The surface this nanobody covers is mostly helical, with greasy side chains set among charged ones. It belongs to a bacterial HTH tetR-type domain-containing protein. All structures and binding changes here are computed predictions, not observations.

Target: MSKKEELMKFALELFAKEGYDNVGVQKIVDSAGVKKPTLYHYFRSKEGLINAILTEKFLPFLDELAKISDYKGDIVLTLEKIMFCYFKFAKENSDFYRLILNHAYSPEKSQTYKSTMEYHTKQHMLIEKMFLEAEKQHGNMRGRSRMYTFSFMGMINSGISYYFYTKDEKDISEESARQLCRQFMYGIFS

Starting nanobody: EVQLVESGGGLVQAGGSLRLSCAASGFTLSTGTLYWYRQAPGKEREWVAAIFSDGSTVYADSVKGRFTISRDNSKNTVYLQMNSLKPEDTAVYYCNVLKLLGPFGGEDYWGQGTQVTVSS

This is the structural model for those sequences.
Amino acid sequence: MSKKEELMKFALELFAKEGYDNVGVQKIVDSAGVKKPTLYHYFRSKEGLINAILTEKFLPFLDELAKISDYKGDIVLTLEKIMFCYFKFAKENSDFYRLILNHAYSPEKSQTYKSTMEYHTKQHMLIEKMFLEAEKQHGNMRGRSRMYTFSFMGMINSGISYYFYTKDEKDISEESARQLCRQFMYGIFS
Amino acid sequence: EVQLVESGGGLVQAGGSLRLSCAASGFTLSTGTLYWYRQAPGKEREWVAAIFSDGSTVYADSVKGRFTISRDNSKNTVYLQMNSLKPEDTAVYYCNVLKLLGPFGGEDYWGQGTQVTVSS
Repeated sequence: MSKKEELMKFALELFAKEGYDNVGVQKIVDSAGVKKPTLYHYFRSKEGLINAILTEKFLPFLDELAKISDYKGDIVLTLEKIMFCYFKFAKENSDFYRLILNHAYSPEKSQTYKSTMEYHTKQHMLIEKMFLEAEKQHGNMRGRSRMYTFSFMGMINSGISYYFYTKDEKDISEESARQLCRQFMYGIFS
Repeated sequence: EVQLVESGGGLVQAGGSLRLSCAASGFTLSTGTLYWYRQAPGKEREWVAAIFSDGSTVYADSVKGRFTISRDNSKNTVYLQMNSLKPEDTAVYYCNVLKLLGPFGGEDYWGQGTQVTVSS
């Protein structure tokens, strides 16, 4: 693991545990066994460091999400793939996902809010676009794509939060994702 | 602050054309999504078309093939070209942007609307 990768790893752990604003650069470099000039060489600032972490985690995830949310005529399968994509991401990146959920209610002026909004906007766009395409084939969905996007995203994040509470692998499984998608289809689309 | 101003509405004969414009400020169209909605008298507001940040477009079936949404990023403006207009297209047309407030919510911004009237 490179020094750059170690800095990002330890920074993420500290940010998730203590909160972005409560973690100073000195604590990060101490944890990684380097000096401040090394951090500034790679990232220029604490802001540059969190932005590098966000980019590293979100870009591959969003690339995958874009592929699986490209609607191809089967709404049930598409919703299941999206939810499991999120479940897998949250399981493999638990500290990161906790950090993102904690920042969902951050003040607009906070650095963490500002840094994350483009990624939340992209997620919303991909999923709403999928619902808009799907409603062409499902008349009962017409006019509700924005609501479905918020509701589905809410169910995903509630499922992940529940897993973080139970710590039971069955609650973040492909089967769990299918079950939640079924609840979504029966409870909201009826 | 997000502000949206529609223009280009008017009275037109059936089979005619109109081009609507939505000029945005406080919101960068190249990084977001703009929607067109319409509301006929006594009816609920309905979605018409969307243009996404990647330039892709989606249309309601009632207007597909007749309406074209496009944008000019240099003017931060979105257009709705409406061809082969029918009396049932008569409505107030609104542009809309959703500003997200995180994964759990957002704020809708609406223009004031522009009237389109299609006479038979």

Numbering runs sequentially along each chain, not by an antibody scheme. Every substitution is in the nanobody, and each candidate is built on and compared with the template, the best design so far.

Problem: In CDR3, N96 hydrogen-bonds to target R146, and L100 packs against target T121, H124 and F150. Does binding drop with N96A and L100F?

Solution: Yes, predicted binding falls sharply, and no reliable pose emerges. Alanine cannot make the hydrogen bond and phenylalanine may crowd the site, but either could be responsible.

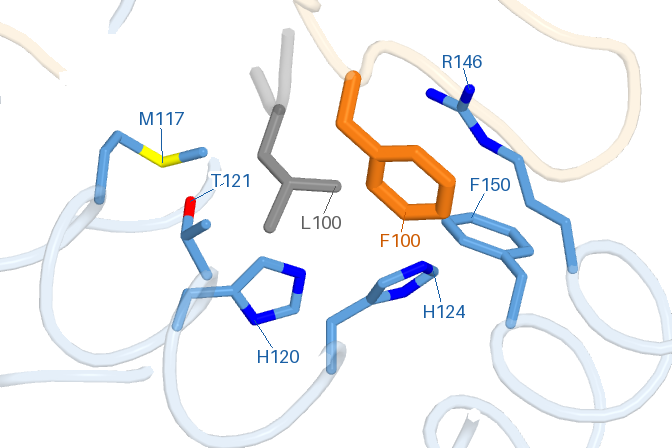
L100F near target T121, H124 and F150, with the old side chain gray, the new one orange and target residues blue. The close-ups each come from a single predicted structure, whose polar contacts are dashed; some don't hold up in repeat predictions, and the text doesn't count them.

Problem: F104 in CDR3 rests on target L101, A104, Y105 and N157. Would F104W improve on the template?

Solution: No, it is a sideways move in the model. Tryptophan trades target A104 for G154, suggesting room for a larger ring but no reward.

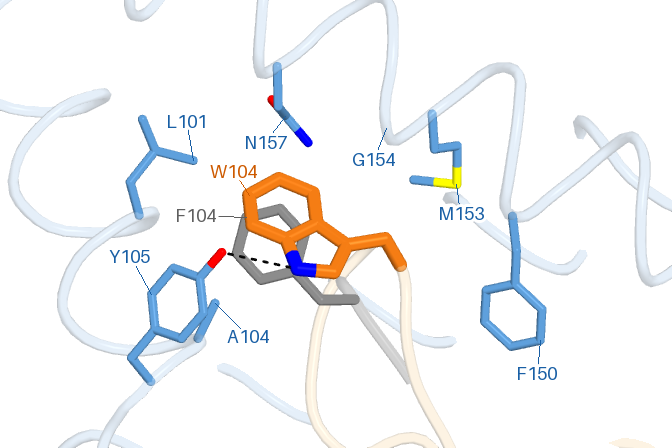
F104W beside target L101, Y105, G154 and N157.

Problem: T31 in CDR1 grazes target T121, while F52 in CDR2 lies against target M125, K129 and L132. What's the verdict on T31G with F52E?

Solution: Strongly unfavourable for predicted binding, with no dependable pose. A charge probably suits that greasy patch poorly, though glycine may also loosen CDR1.

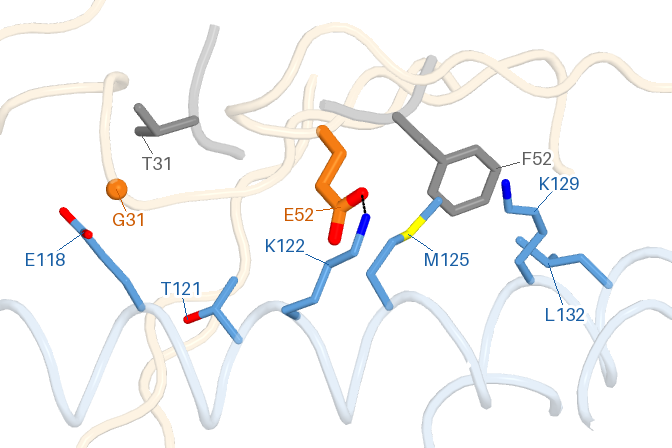
F52E and T31G with target T121, M125, K129 and L132.

Problem: L100 sits on target T121, H124 and F150, and G102 skims target A104, M117 and H120. Do L100N and G102Q weaken binding?

Solution: Yes, the prediction is weaker. N100 meets target M117 and makes a backbone hydrogen bond to target Y113, while Q102 touches Y113 and hydrogen-bonds to target H120. These bonds apparently cannot replace the leucine's packing.

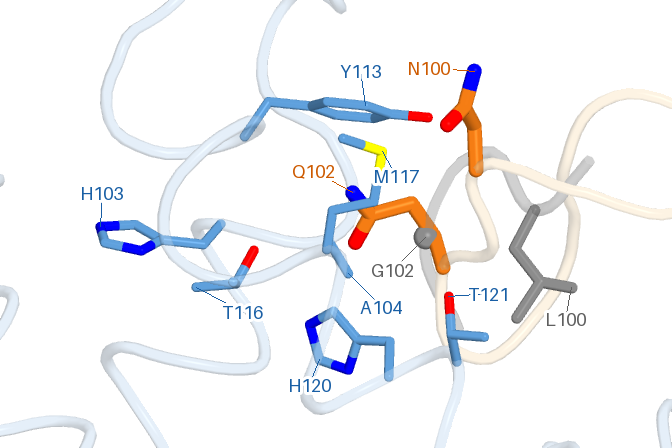
L100N and G102Q among target Y113, M117 and H120.

Problem: V58 in CDR2 contacts target L132 and E133, adding to the patches under F52 and L100. Would F52S, V58T and L100S make a better template?

Solution: No, the model shows a severe setback and no trustworthy pose. Making all these side chains polar probably removes too much hydrophobic contact.

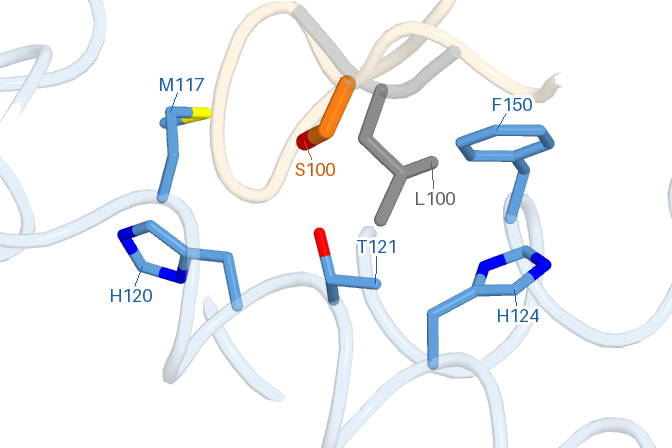
L100S near target T121, H124 and F150.

Problem: F52 covers target M125 and L132, and L100 reaches target H124 and F150. How do F52Q and L100N fare?

Solution: Very poorly, with far weaker predicted binding and an unresolved pose. L100N keeps a pose when paired with G102Q, so suspicion falls on losing the F52 ring.

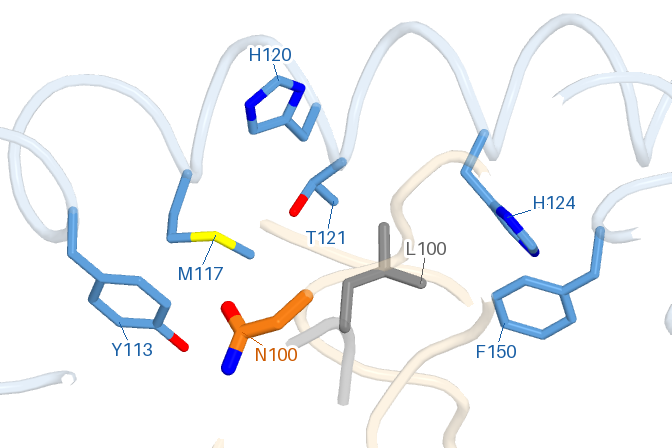
L100N, laid onto the earlier design's pose, near target T121, H124 and F150.

Problem: F52 packs against target M125, K129 and L132. Does binding go down with F52Y alone?

Solution: Yes, steeply in the prediction, which yields no convincing pose. Tyrosine adds only a hydroxyl, which may lack room or a hydrogen-bond partner.

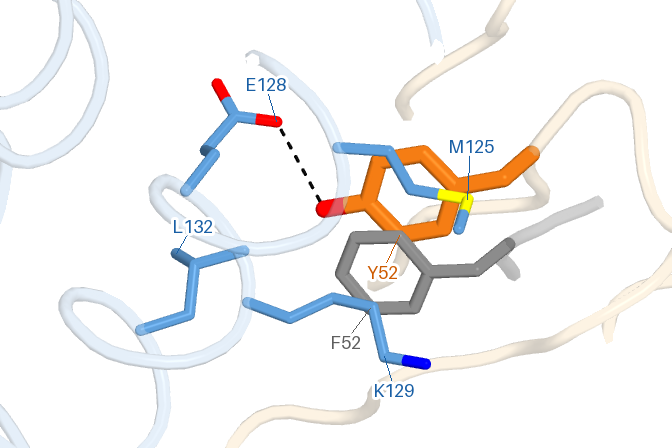
F52Y beside target M125, K129 and L132.

Problem: L100 leans on target T121, H124 and F150, and G105 only brushes F150. Is L100A with G105D an upgrade?

Solution: No, it is a predicted setback. A100 reaches just target H120, and D105 stays marginal. Lost leucine packing is a plausible cause, though the aspartate may contribute.

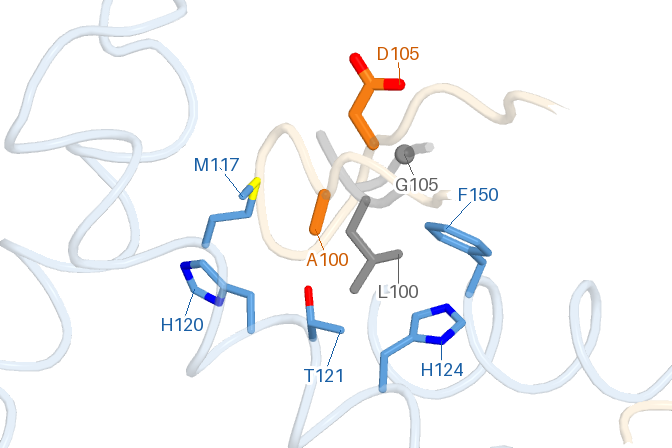
L100A and G105D with target H120, H124 and F150.

Problem: T33 in CDR1 hardly meets target M125, and Y59 in CDR2 hardly meets target K136. What's the verdict on T33A with Y59F?

Solution: Favourable: predicted binding improves, and this becomes the template. A33 settles against M125 while F59 stays peripheral. L100 gains target H120 and F52 loses target L132. The smaller alanine may allow a closer fit, but neither substitution is tested alone.

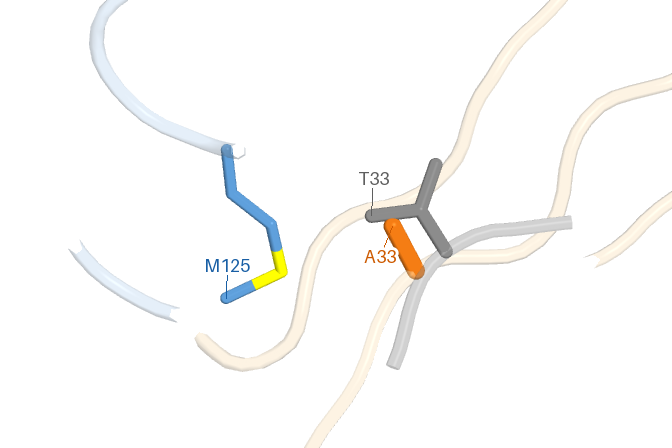
T33A next to target M125.

Problem: L98 in CDR3 contacts target H124, R146 and F150, while G102 skims target A104, M117 and H120. Do L98M and G102A reduce binding?

Solution: Yes, modelled binding declines. M98 keeps the same partners, and both A102 and L100 gain packing on target M117, so the contacts do not explain the loss.

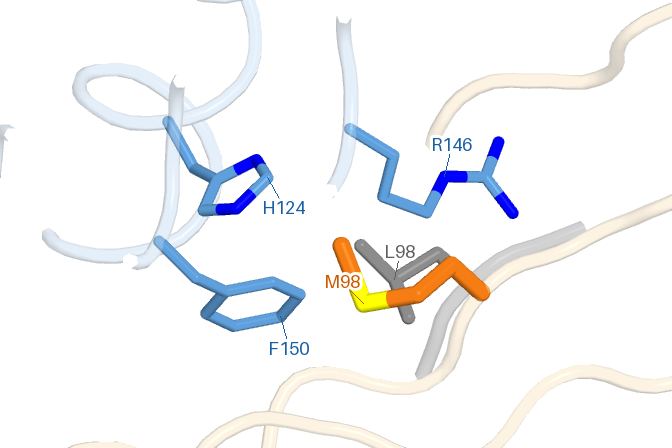
L98M among target H124, R146 and F150.

Problem: F52 now rests on target M125 and K129. Would F52Y improve this template?

Solution: No, it is again a large predicted setback without a credible pose. The hydroxyl seems unwelcome in both backgrounds.

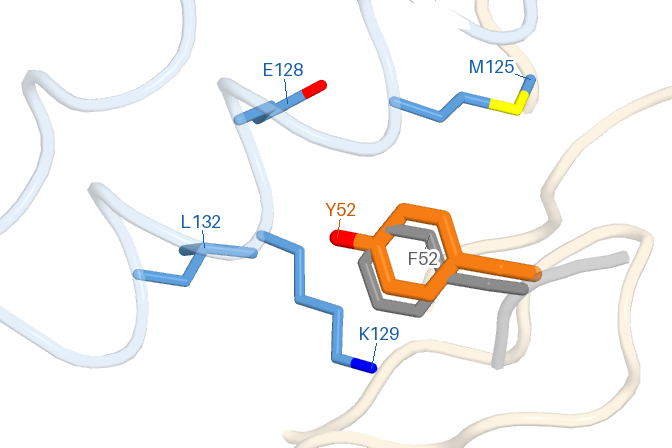
F52Y near target M125, E128 and K129.

Problem: G102 lies lightly by target A104, M117 and H120, and F104 packs against target A104, Y105 and N157. What do G102M and F104K bring?

Solution: A neutral result, with predicted binding about level, so the template stays. M102 packs against target H103, M117 and H120, with a backbone hydrogen bond to target Y113. K104 forms a salt bridge with target E108, as binder D54 does with target K129. These gains may offset the lost ring.

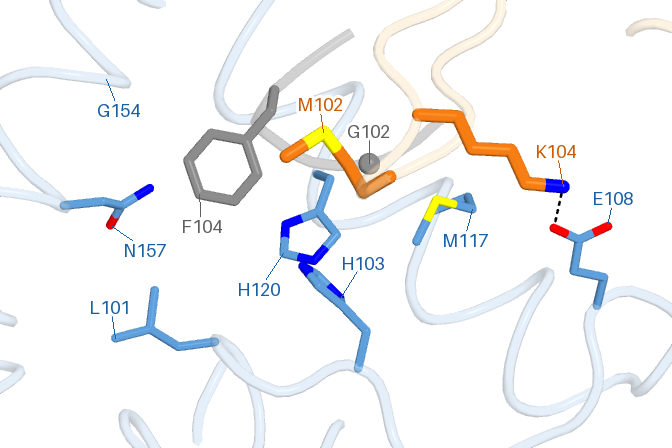
G102M and F104K with target H103, E108, M117 and H120.

Problem: Y35 in CDR1 hydrogen-bonds to target E128 and packs against it and R146. L98 touches target H124, R146 and F150, and F104 touches target A104, Y105 and N157. Does binding fall with Y35N, L98F and F104L?

Solution: No, predicted binding rises instead, and all three are carried forward. N35 and L104 make little contact, while F98 lies on H124 and R146. The pose shifts: F52 moves from target K129 to K122 and L126, framework W47 picks up K129, and S56 loses its hydrogen bond there. The reseating may explain the gain, but no single substitution can claim it.

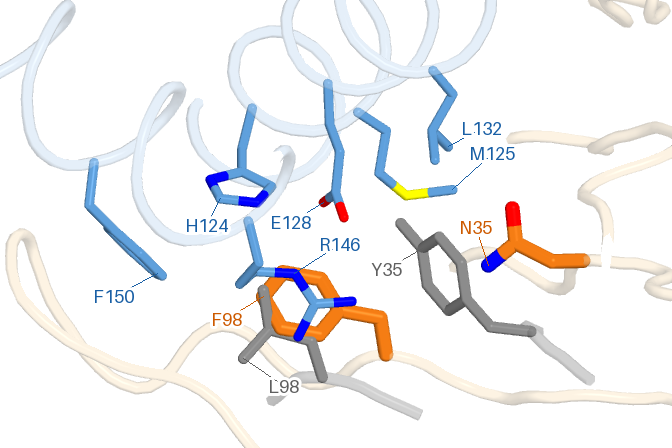
L98F and Y35N among target H124, M125, E128 and R146.

Problem: F52 now covers target K122, M125 and L126, and F98 covers target H124 and R146. L100 packs against target M117, H120, T121 and F150, its backbone bonded to target Y113. Would F52D, F98L and L100V do better?

Solution: No, predicted binding drops heavily and the pose becomes uncertain. Each patch gets a smaller side chain, one of them charged, which probably undermines the packing.

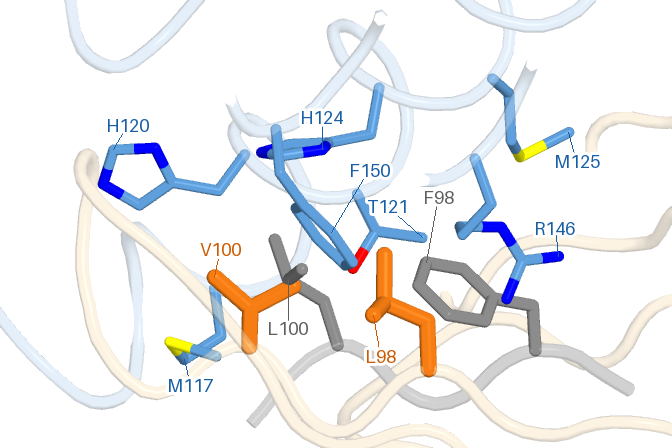
L100V and F98L near target M117, H120, H124, R146 and F150.

Problem: T31 now just reaches target E118. What's the verdict on T31K?

Solution: Favourable, with stronger predicted binding and a new template. Lysine still only grazes E118, without a salt bridge. Framework Y37 and E44 gain target L132 and R142, though A33 loses target M125 and D54 nears the like-charged target D63. Longer-range attraction to E118 may help, but the local contacts leave the gain unexplained.

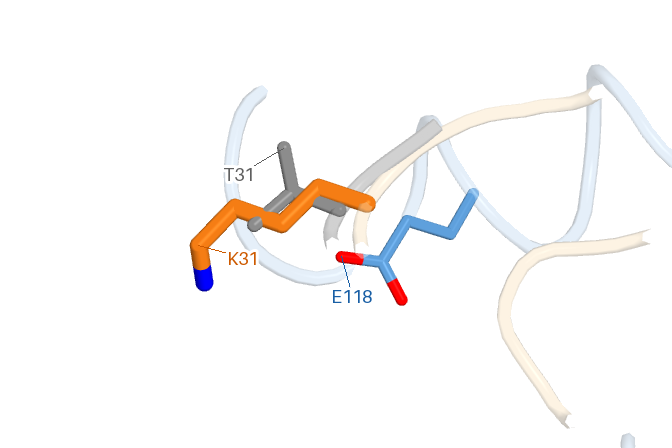
T31K beside target E118.

Problem: S53 in CDR2 touches and hydrogen-bonds to target E118, and P103 in CDR3 rests on target A104 and Y105. Do S53F and P103K lower binding?

Solution: No, predicted binding goes up, and both are kept. F53 spreads across target L59, E118, Y119 and K122, while K103 loosens from the proline's partners. The ring's broad packing is the likelier cause, although the substitutions are not separated.

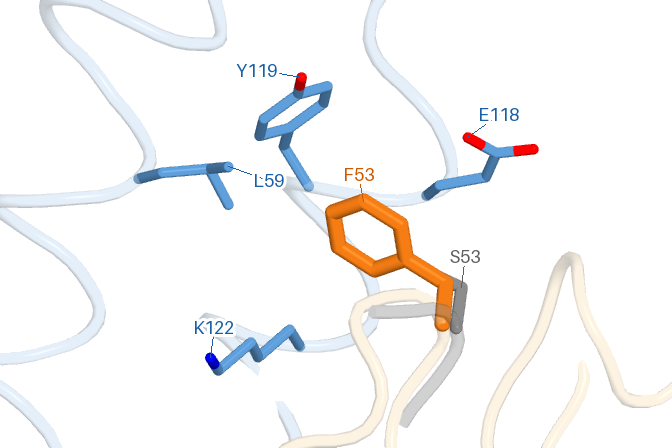
S53F among target L59, E118, Y119 and K122.

This candidate is the overall best, with a confidently modelled interface and far better predicted binding than the start. It carries T31K, T33A, Y35N, S53F, Y59F, L98F, P103K and F104L.

Final nanobody: EVQLVESGGGLVQAGGSLRLSCAASGFTLSKGALNWYRQAPGKEREWVAAIFFDGSTVFADSVKGRFTISRDNSKNTVYLQMNSLKPEDTAVYYCNVFKLLGKLGGEDYWGQGTQVTVSS

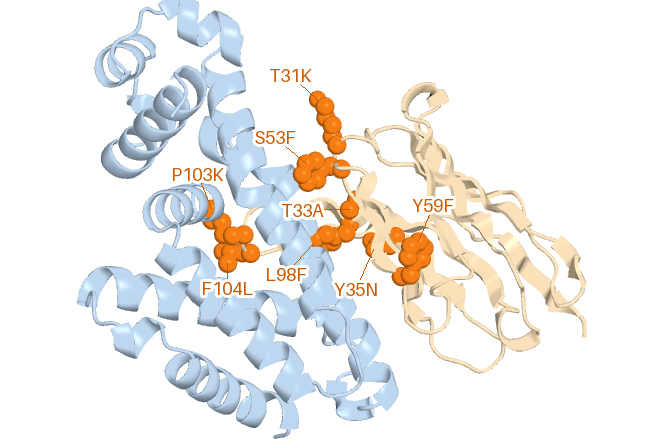
The final complex, target pale blue and binder pale orange, with side chains that differ from the start as orange spheres.

For this target, the predictions favor hydrophobic side chains laid along the helices. In CDR2, that means phenylalanine at 52 over target K122, M125 and L126, and probably another at 53 against target L59 and Y119. In CDR3, it means leucine at 100 over target M117, H120 and F150, with phenylalanine at 98 fitting target H124, M125 and R146. Framework W47 and Y37 cover target L132.

Charges complement this packing in the final model, where binder D54, D108, E46 and K64 pair with target K122, R146, K136 and D70, respectively. Lysine is favored at binder position 31, while 104 appears tolerant. The predictions argue against polar or charged replacements at 52, even tyrosine, and against giving up L100: every candidate that changes it fares worse, though always alongside other substitutions.